# Reading substitutions in a minibinder against a phage head-tail adapter

The starting design is a 75-residue helical minibinder that rests two helices against its target, a phage head-tail adapter protein from Bacillota. Every structure and outcome here comes from a prediction of the interface, not from an experiment.

Target sequence: MIGDYGLTLISTDVTYDDIGNPVETPKEIDIFCDMKSIGRTEFYNAAANGLKPECILIVHPYEYNNETYIKFSEDAAPKKKYKVIKTYKKNFEELELTCEKVAGNG

Starting binder: SMSPVERAEAGVREAAEEARRNLDELEEQMEAVKRAFDSAERTLRLNGDATPEALRRLEEIRREIFREFEELRNQ

Folding the sequences together gives this model.
Amino acid sequence: MIGDYGLTLISTDVTYDDIGNPVETPKEIDIFCDMKSIGRTEFYNAAANGLKPECILIVHPYEYNNETYIKFSEDAAPKKKYKVIKTYKKNFEELELTCEKVAGNG
Amino acid sequence: SMSPVERAEAGVREAAEEARRNLDELEEQMEAVKRAFDSAERTLRLNGDATPEALRRLEEIRREIFREFEELRNQ
């Protein structure tokens, strides 16, 4: 159920300094999630479409603001960035995030 | 950018708006909104942002929203 695991949503705040230059600051917020196992059929369908998803995480749609990158609580340290490559709103309480590890550190 | 409490407030208002659009199962929608408030509070605590003021603001919104649902129930 949503609440079994943690998820860090990663975004970028943009502010401006005294002379008008953009200053980008990473912003992280933690939310709760669930994890869905990727089945054989779902894995083959993703591979046929050129995708290599490593996990599907379930969040509340109203707690996700289209952040592109996340870190997952169950990932081994040091936590790696994952890219959200697909979203699927199953119902108004459940949004599935299909996530793939980002090459390199991130 | 939104503060953590403003983000939580927006989330619960979004859940309530979705619930209002799906009035055919009013009692089930009210329970889903209760779950949204529980999640918002837990998320604030997870981030260290569950100050007395933040929780009070969230409770004010909760009372506002559920007053509206009670009016709909009594139609």

On binder helix 1, Arg7 forms a salt bridge with target Glu67, Glu14 and Ala15 lie against target Tyr62, and Glu18 reaches target Lys89 and Phe92. Helix 2 runs from target Phe92 and Glu93, past Tyr62 and Glu63, to the strand carrying Asp30, Ile31 and Phe32. Each round alters the binder and is compared with the baseline, the best design so far.

## Round 1

Q: How would you characterise the impact of Gly11Glu on the bound state?

A: It is predicted to be destabilised. Gly11, on helix 1, only grazes target Tyr62, and with glutamate the binder has no reliable placement. There may be too little room for a charged side chain beside the ring.

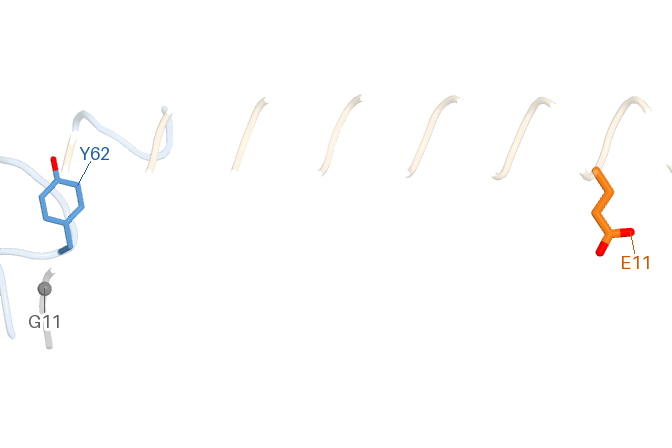
Gly11Glu near target Tyr62, overlaid on the earlier pose, with the old side chain gray, the new one orange and target residues blue. The close-ups each come from a single predicted structure, whose polar contacts are dashed; some don't hold up in repeat predictions, and the text doesn't count them.

## Round 2

Q: Suppose Glu14Asp + Ala40His were introduced. What would happen to binding?

A: It is expected to weaken. Glu14 leans on target Tyr62, while Ala40, on helix 2, skims target Glu63. The variant's position is uncertain, and either aspartate's shorter reach or histidine's bulk could be responsible.

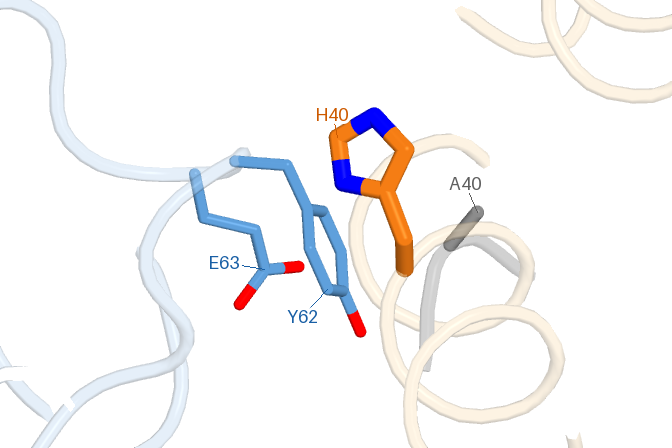
Ala40His with target Tyr62 and Glu63.

## Round 3

Q: Does Arg7Glu + Ala15Glu reduce affinity for the target?

A: Yes, predicted affinity falls. Arg7 lies along target Ile29 and Asn65 and pairs with Glu67, so reversing its charge plausibly brings repulsion. Glu15 also puts charge where alanine meets target Tyr62. No dependable pose emerges, and the two effects cannot be separated.

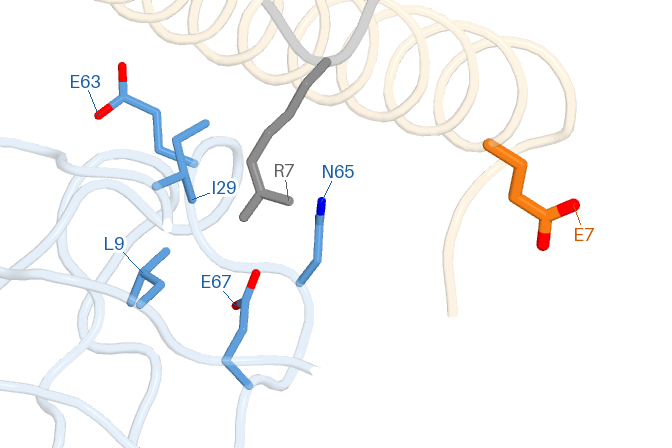
Arg7Glu, overlaid on the earlier pose, near target Ile29, Asn65 and Glu67.

## Round 4

Q: What impact does Asn47Leu have on the bound state?

A: The modelled complex is destabilised, and its arrangement becomes unclear. Asn47, on helix 2, touches target Asp30 and hydrogen-bonds to its backbone. Leucine is similar in size but cannot make that bond, which suggests that polarity matters here.

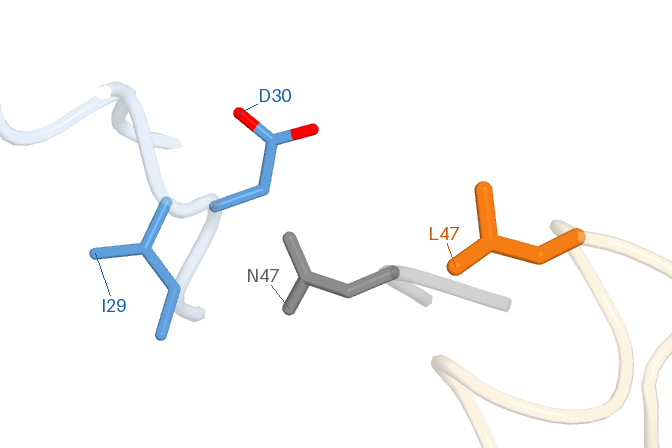
Asn47Leu, overlaid on the earlier pose, beside target Ile29 and Asp30.

## Round 5

Q: If the binder carried Arg7Leu + Arg35Lys, how would binding respond?

A: It is predicted to weaken, with no settled pose. Leucine cannot replace Arg7's salt bridge to target Glu67. Lysine keeps the charge that Arg35, on helix 2, offers target Glu93, but has less reach. Either change may contribute.

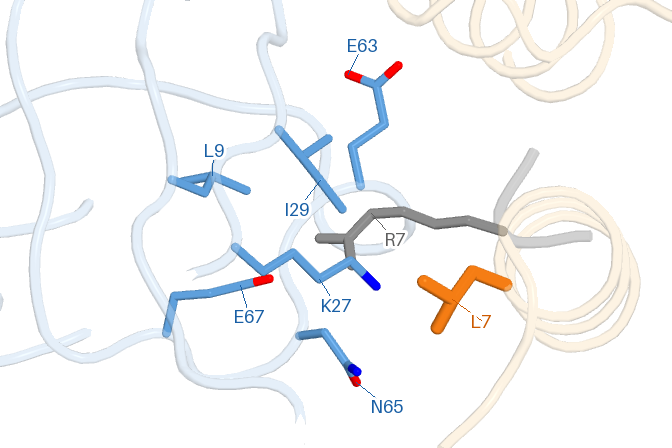
Arg7Leu with target Ile29, Asn65 and Glu67.

## Round 6

Q: Does Arg20Leu lower the binder's affinity?

A: No, predicted affinity rises greatly. Neither residue at this helix 1 position keeps a consistent hold on the target, so contacts do not explain the gain. Leucine might steady the binder's own fold. This variant becomes the baseline.

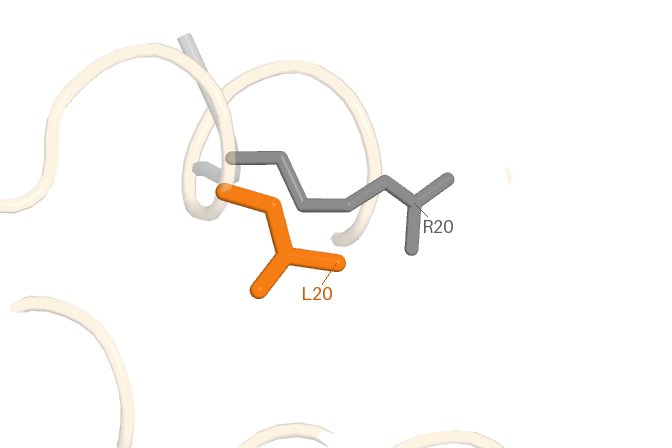
Arg20Leu, with no target residue near enough to draw.

## Round 7

Q: How does Leu46Asp affect the bound state?

A: It is strongly destabilised in the prediction. Leu46, on helix 2, covers target Asp30, Ile31 and Phe32, whereas the variant finds no convincing fit. Aspartate probably sacrifices hydrophobic packing while bringing a like charge toward target Asp30.

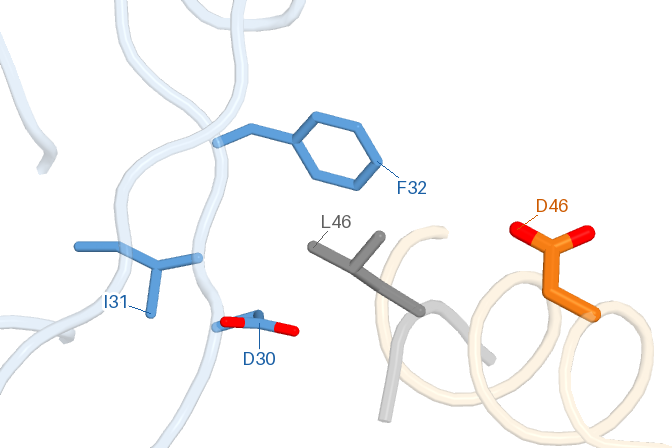
Leu46Asp, overlaid on the earlier pose, against target Asp30, Ile31 and Phe32.

## Round 8

Q: Suppose Glu18Gln + Ala40Arg were made. What would become of binding?

A: It is expected to weaken sharply. Glu18 rests on target Phe92 and pairs with Lys89, a salt bridge that neutral glutamine cannot form. Arg40 might attract target Glu63 but could also crowd it. The pose is too uncertain to tell which matters.

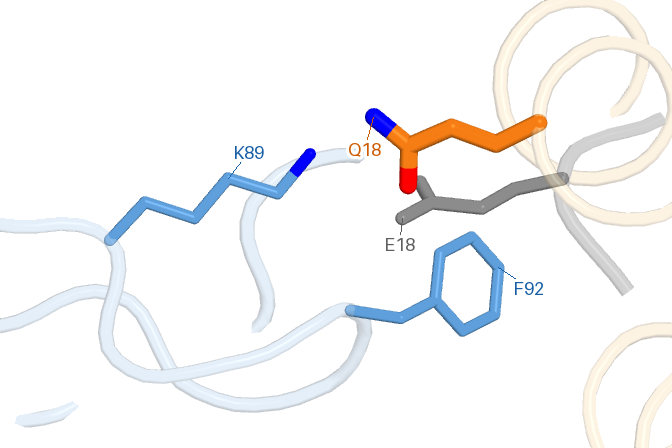
Glu18Gln beside target Lys89 and Phe92.

## Round 9

Q: Does Ala36Gly + Ala40Met cost the binder affinity?

A: Yes, computed affinity drops steeply, and the binder cannot be placed reliably. Glycine removes the methyl group that Ala36 sets against target Tyr62 and may loosen helix 2. Methionine adds bulk near target Glu63. Every larger residue tried at position 40 accompanies a loss, though never as a lone substitution.

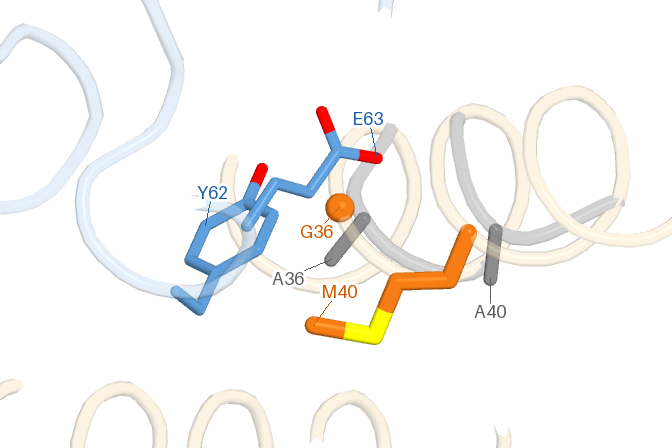
Ala36Gly + Ala40Met with target Tyr62 and Glu63.

## Round 10

Q: How would you describe the effect of Ser1Val + Ala15Gly on the bound state?

A: It is predicted to be far less stable, with no clear pose. In the baseline, Ser1 at the binder's tip hydrogen-bonds to target Asp13 and Lys27, and Ala15 touches target Tyr62. Losing either the hydroxyl or the helix-favoring alanine could account for this.

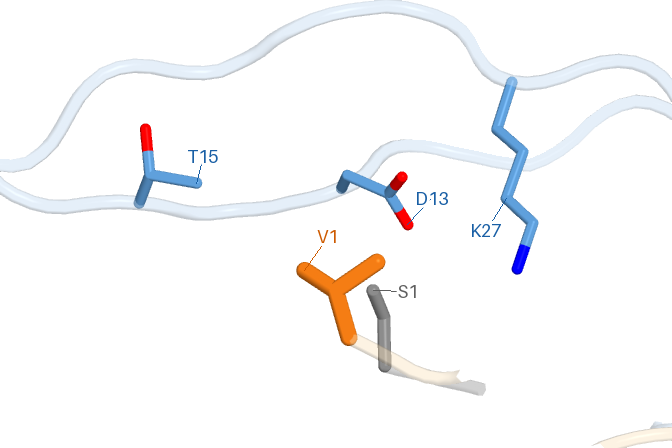
Ser1Val near target Asp13, Thr15 and Lys27.

## Round 11

Q: What would happen to binding with Thr43Tyr?

A: It is expected to weaken greatly. Thr43, on helix 2, fits against target Ile31 and hydrogen-bonds to Glu63. The variant has no trustworthy pose, probably because the ring is too large for that space.

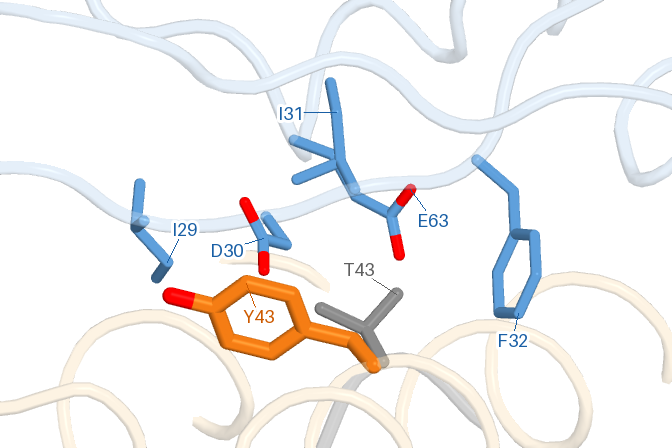
Thr43Tyr, overlaid on the earlier pose, near target Ile31, Phe32 and Glu63.

## Round 12

Q: Does Glu18Tyr + Ala32Leu reduce affinity?

A: No, predicted affinity increases greatly. Tyr18 gives up the salt bridge to target Lys89, but both it and Leu32, on helix 2, keep contact with target Phe92, and binder Glu14 joins them. Fuller cover of that ring may outweigh the losses, which also include binder Ser1, Ala15 and Thr43 parting from target Asp13, Tyr62 and Ile31, respectively. Neither substitution can take sole credit, and both enter the baseline.

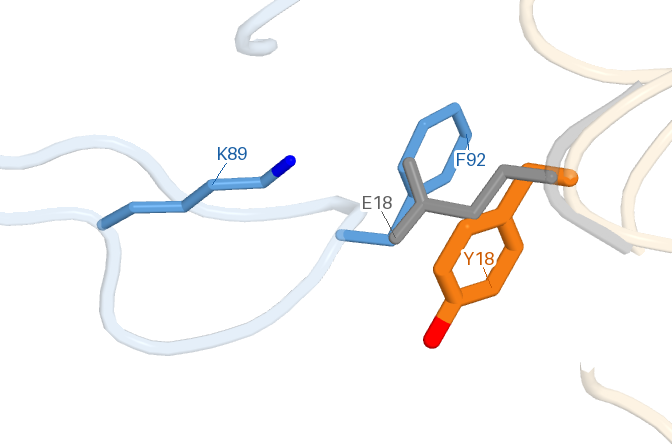
Glu18Tyr beside target Lys89 and Phe92.

## Round 13

Q: What does Leu23Pro + Leu32Ala do to the bound state?

A: The modelled complex is stabilised. Position 23, in the loop between the helices, makes no lasting target contact with either residue, though proline may stiffen the turn. The restored Ala32 touches target Glu93 as well as Phe92, so leucine is evidently not required there.

The Ser1, Ala15 and Thr43 contacts lost in round 12 return. Meanwhile, binder Glu14 leaves target Phe92, and hydrogen bonds disappear from binder Met2's backbone to target Lys27 and from binder Thr43 to target Glu63. The pair is carried forward, although each one's share of the gain is unknown.

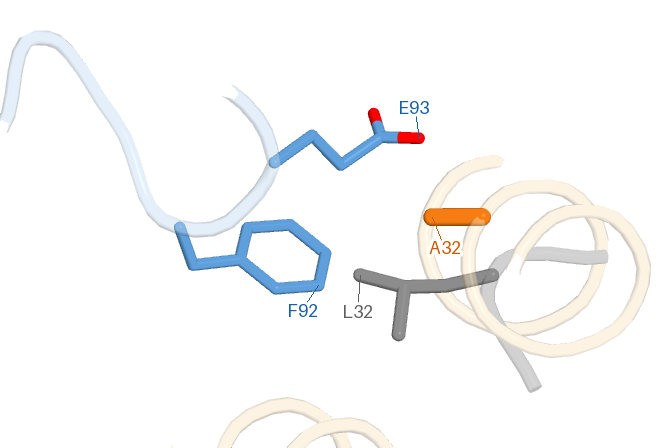
Leu32Ala with target Phe92 and Glu93.

## Round 14

Q: Suppose Arg7Trp + Ala32Arg were introduced. How would binding fare?

A: It is predicted to weaken severely, leaving the pose unresolved. Tryptophan cannot reproduce Arg7's salt bridge to target Glu67 and may also lose its hydrogen bond to the target Glu63 backbone. Arg32 could pair with target Glu93, but its charge may sit poorly against Phe92. Either substitution could be the cause.

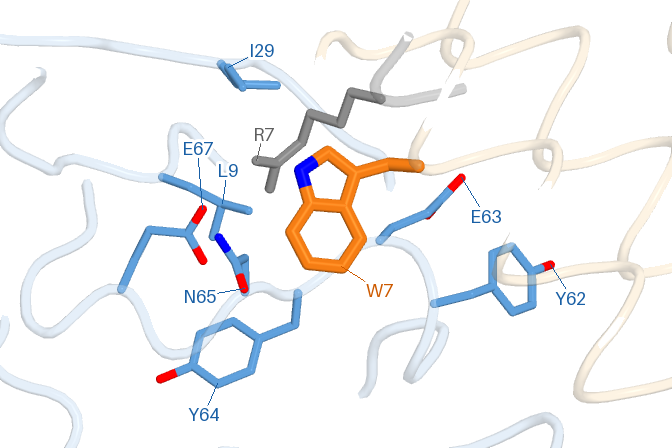
Arg7Trp among target Ile29, Glu63, Asn65 and Glu67.

## Round 15

Q: Does Arg42Tyr + Leu46Tyr diminish affinity?

A: Yes, computed affinity falls a long way. Arg42 and Leu46, a turn apart on helix 2, both lie on target Phe32. Two rigid rings may overfill this patch, but without a dependable pose neither can be singled out.

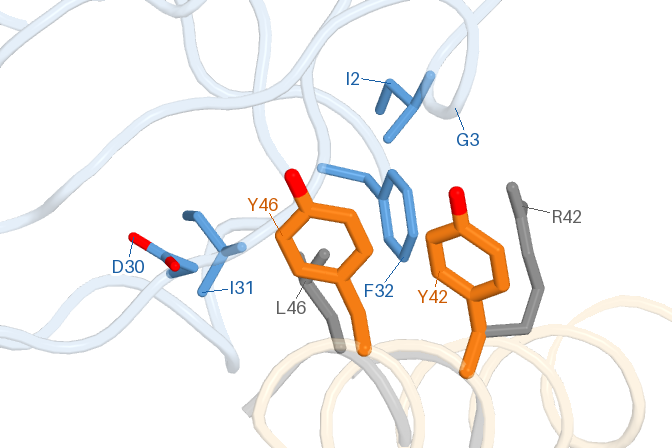
Arg42Tyr + Leu46Tyr, overlaid on the earlier pose, near target Asp30, Ile31 and Phe32.

## Round 16

Q: How would you characterise the impact of Tyr18Arg on the bound state?

A: It is predicted to be heavily destabilised. Arginine still touches target Phe92 but brings positive charge close to target Lys89, so repulsion is a likely cause. Binder Glu14 also loses target Tyr62, and binder Thr43's regained hydrogen bond to target Glu63 does not compensate.

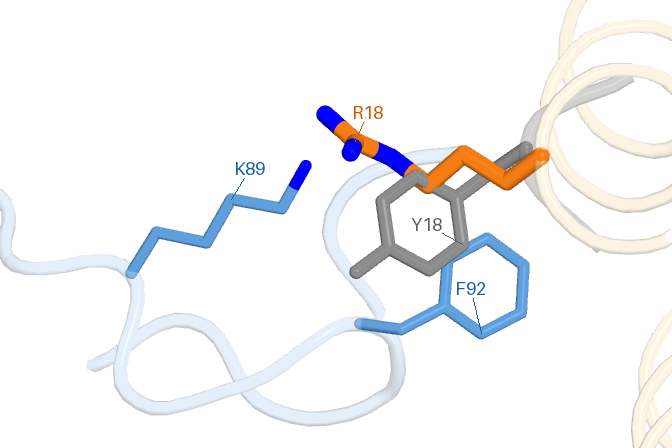
Tyr18Arg beside target Lys89 and Phe92.

## Round 17

Q: If Ser39Ala + Arg42Lys were introduced, what would happen to binding?

A: Little change is expected. Lys42 lies on target Phe32 as arginine does. Ala39, on helix 2, loses serine's hydrogen bond to target Glu63 and only brushes that residue and His60. Binder Thr43 trades its contact with target Ile31 for a bond to Glu63, perhaps making up the loss. The baseline stays as it is.

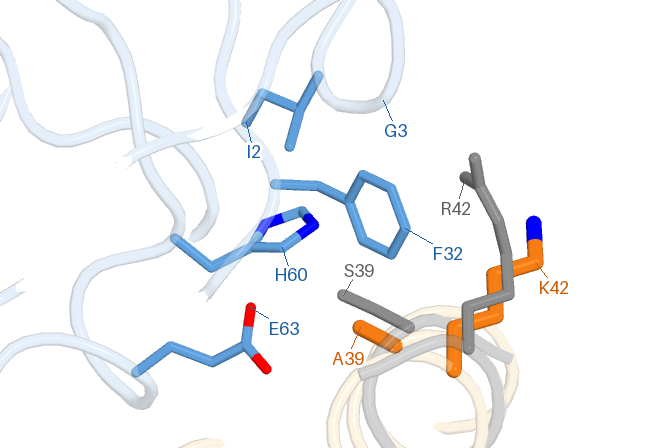
Ser39Ala + Arg42Lys with target Phe32, His60 and Glu63.

## Round 18

Q: Does Tyr18Phe + Asn47Gln reduce the binder's affinity?

A: Yes, predicted affinity decreases sharply, and no reliable pose remains. Phenylalanine keeps a ring to offer target Phe92 but lacks the hydroxyl, while the longer glutamine may miss Asn47's bond to the target Asp30 backbone. Round 4 shows that position 47 is sensitive, but a role for the hydroxyl cannot be excluded.

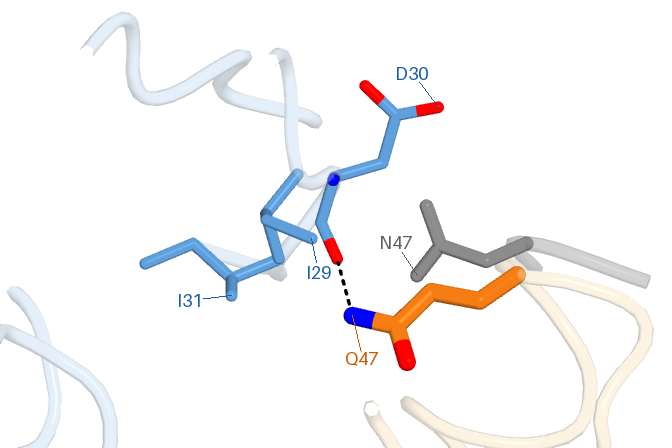
Asn47Gln near target Ile29, Asp30 and Ile31.

## What this target wants from a binder

The best design comes from round 13 and differs from the start by Glu18Tyr + Arg20Leu + Leu23Pro. Its interface is modelled with confidence, and its predicted binding is far better than the starting design's.

Final binder: SMSPVERAEAGVREAAEYALRNPDELEEQMEAVKRAFDSAERTLRLNGDATPEALRRLEEIRREIFREFEELRNQ

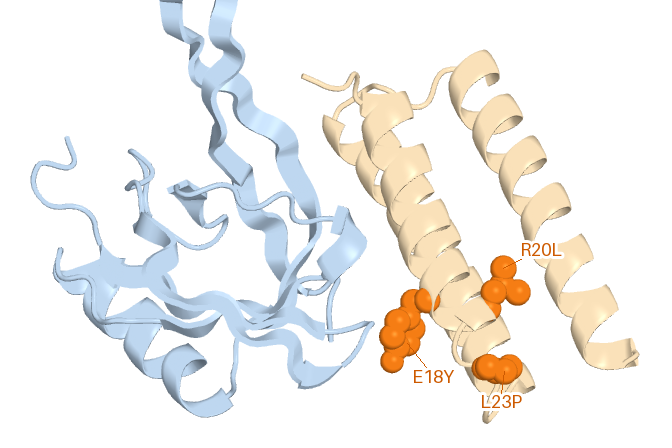
The final complex, with the target pale blue, the binder pale orange and side chains that differ from the start as orange spheres.

The predictions favor tyrosine at binder position 18 and alanine at 32, both against target Phe92. Around target Tyr62 and Glu63, they favor keeping Glu14 and the small Gly11, Ala15, Ala36 and Ala40. Along the target strand, they favor a compact Thr43, a hydrophobic Leu46 and Asn47 with its backbone hydrogen bond.

Binder Arg7 and Arg35 supply positive partners for target Glu67 and Glu93, and binder Ser1 bonds to target Asp13. Lys42 and Ala39 are tolerated together. Away from the interface, Leu20 helps on its own, while Pro23 belongs to a favorable pair. Many of these preferences rest on paired substitutions and remain tentative.

The clearest things to avoid, according to the predictions, are positive charge at binder position 18, acidic residues at 11 or 46, a large ring at 43 and a nonpolar side chain at 47.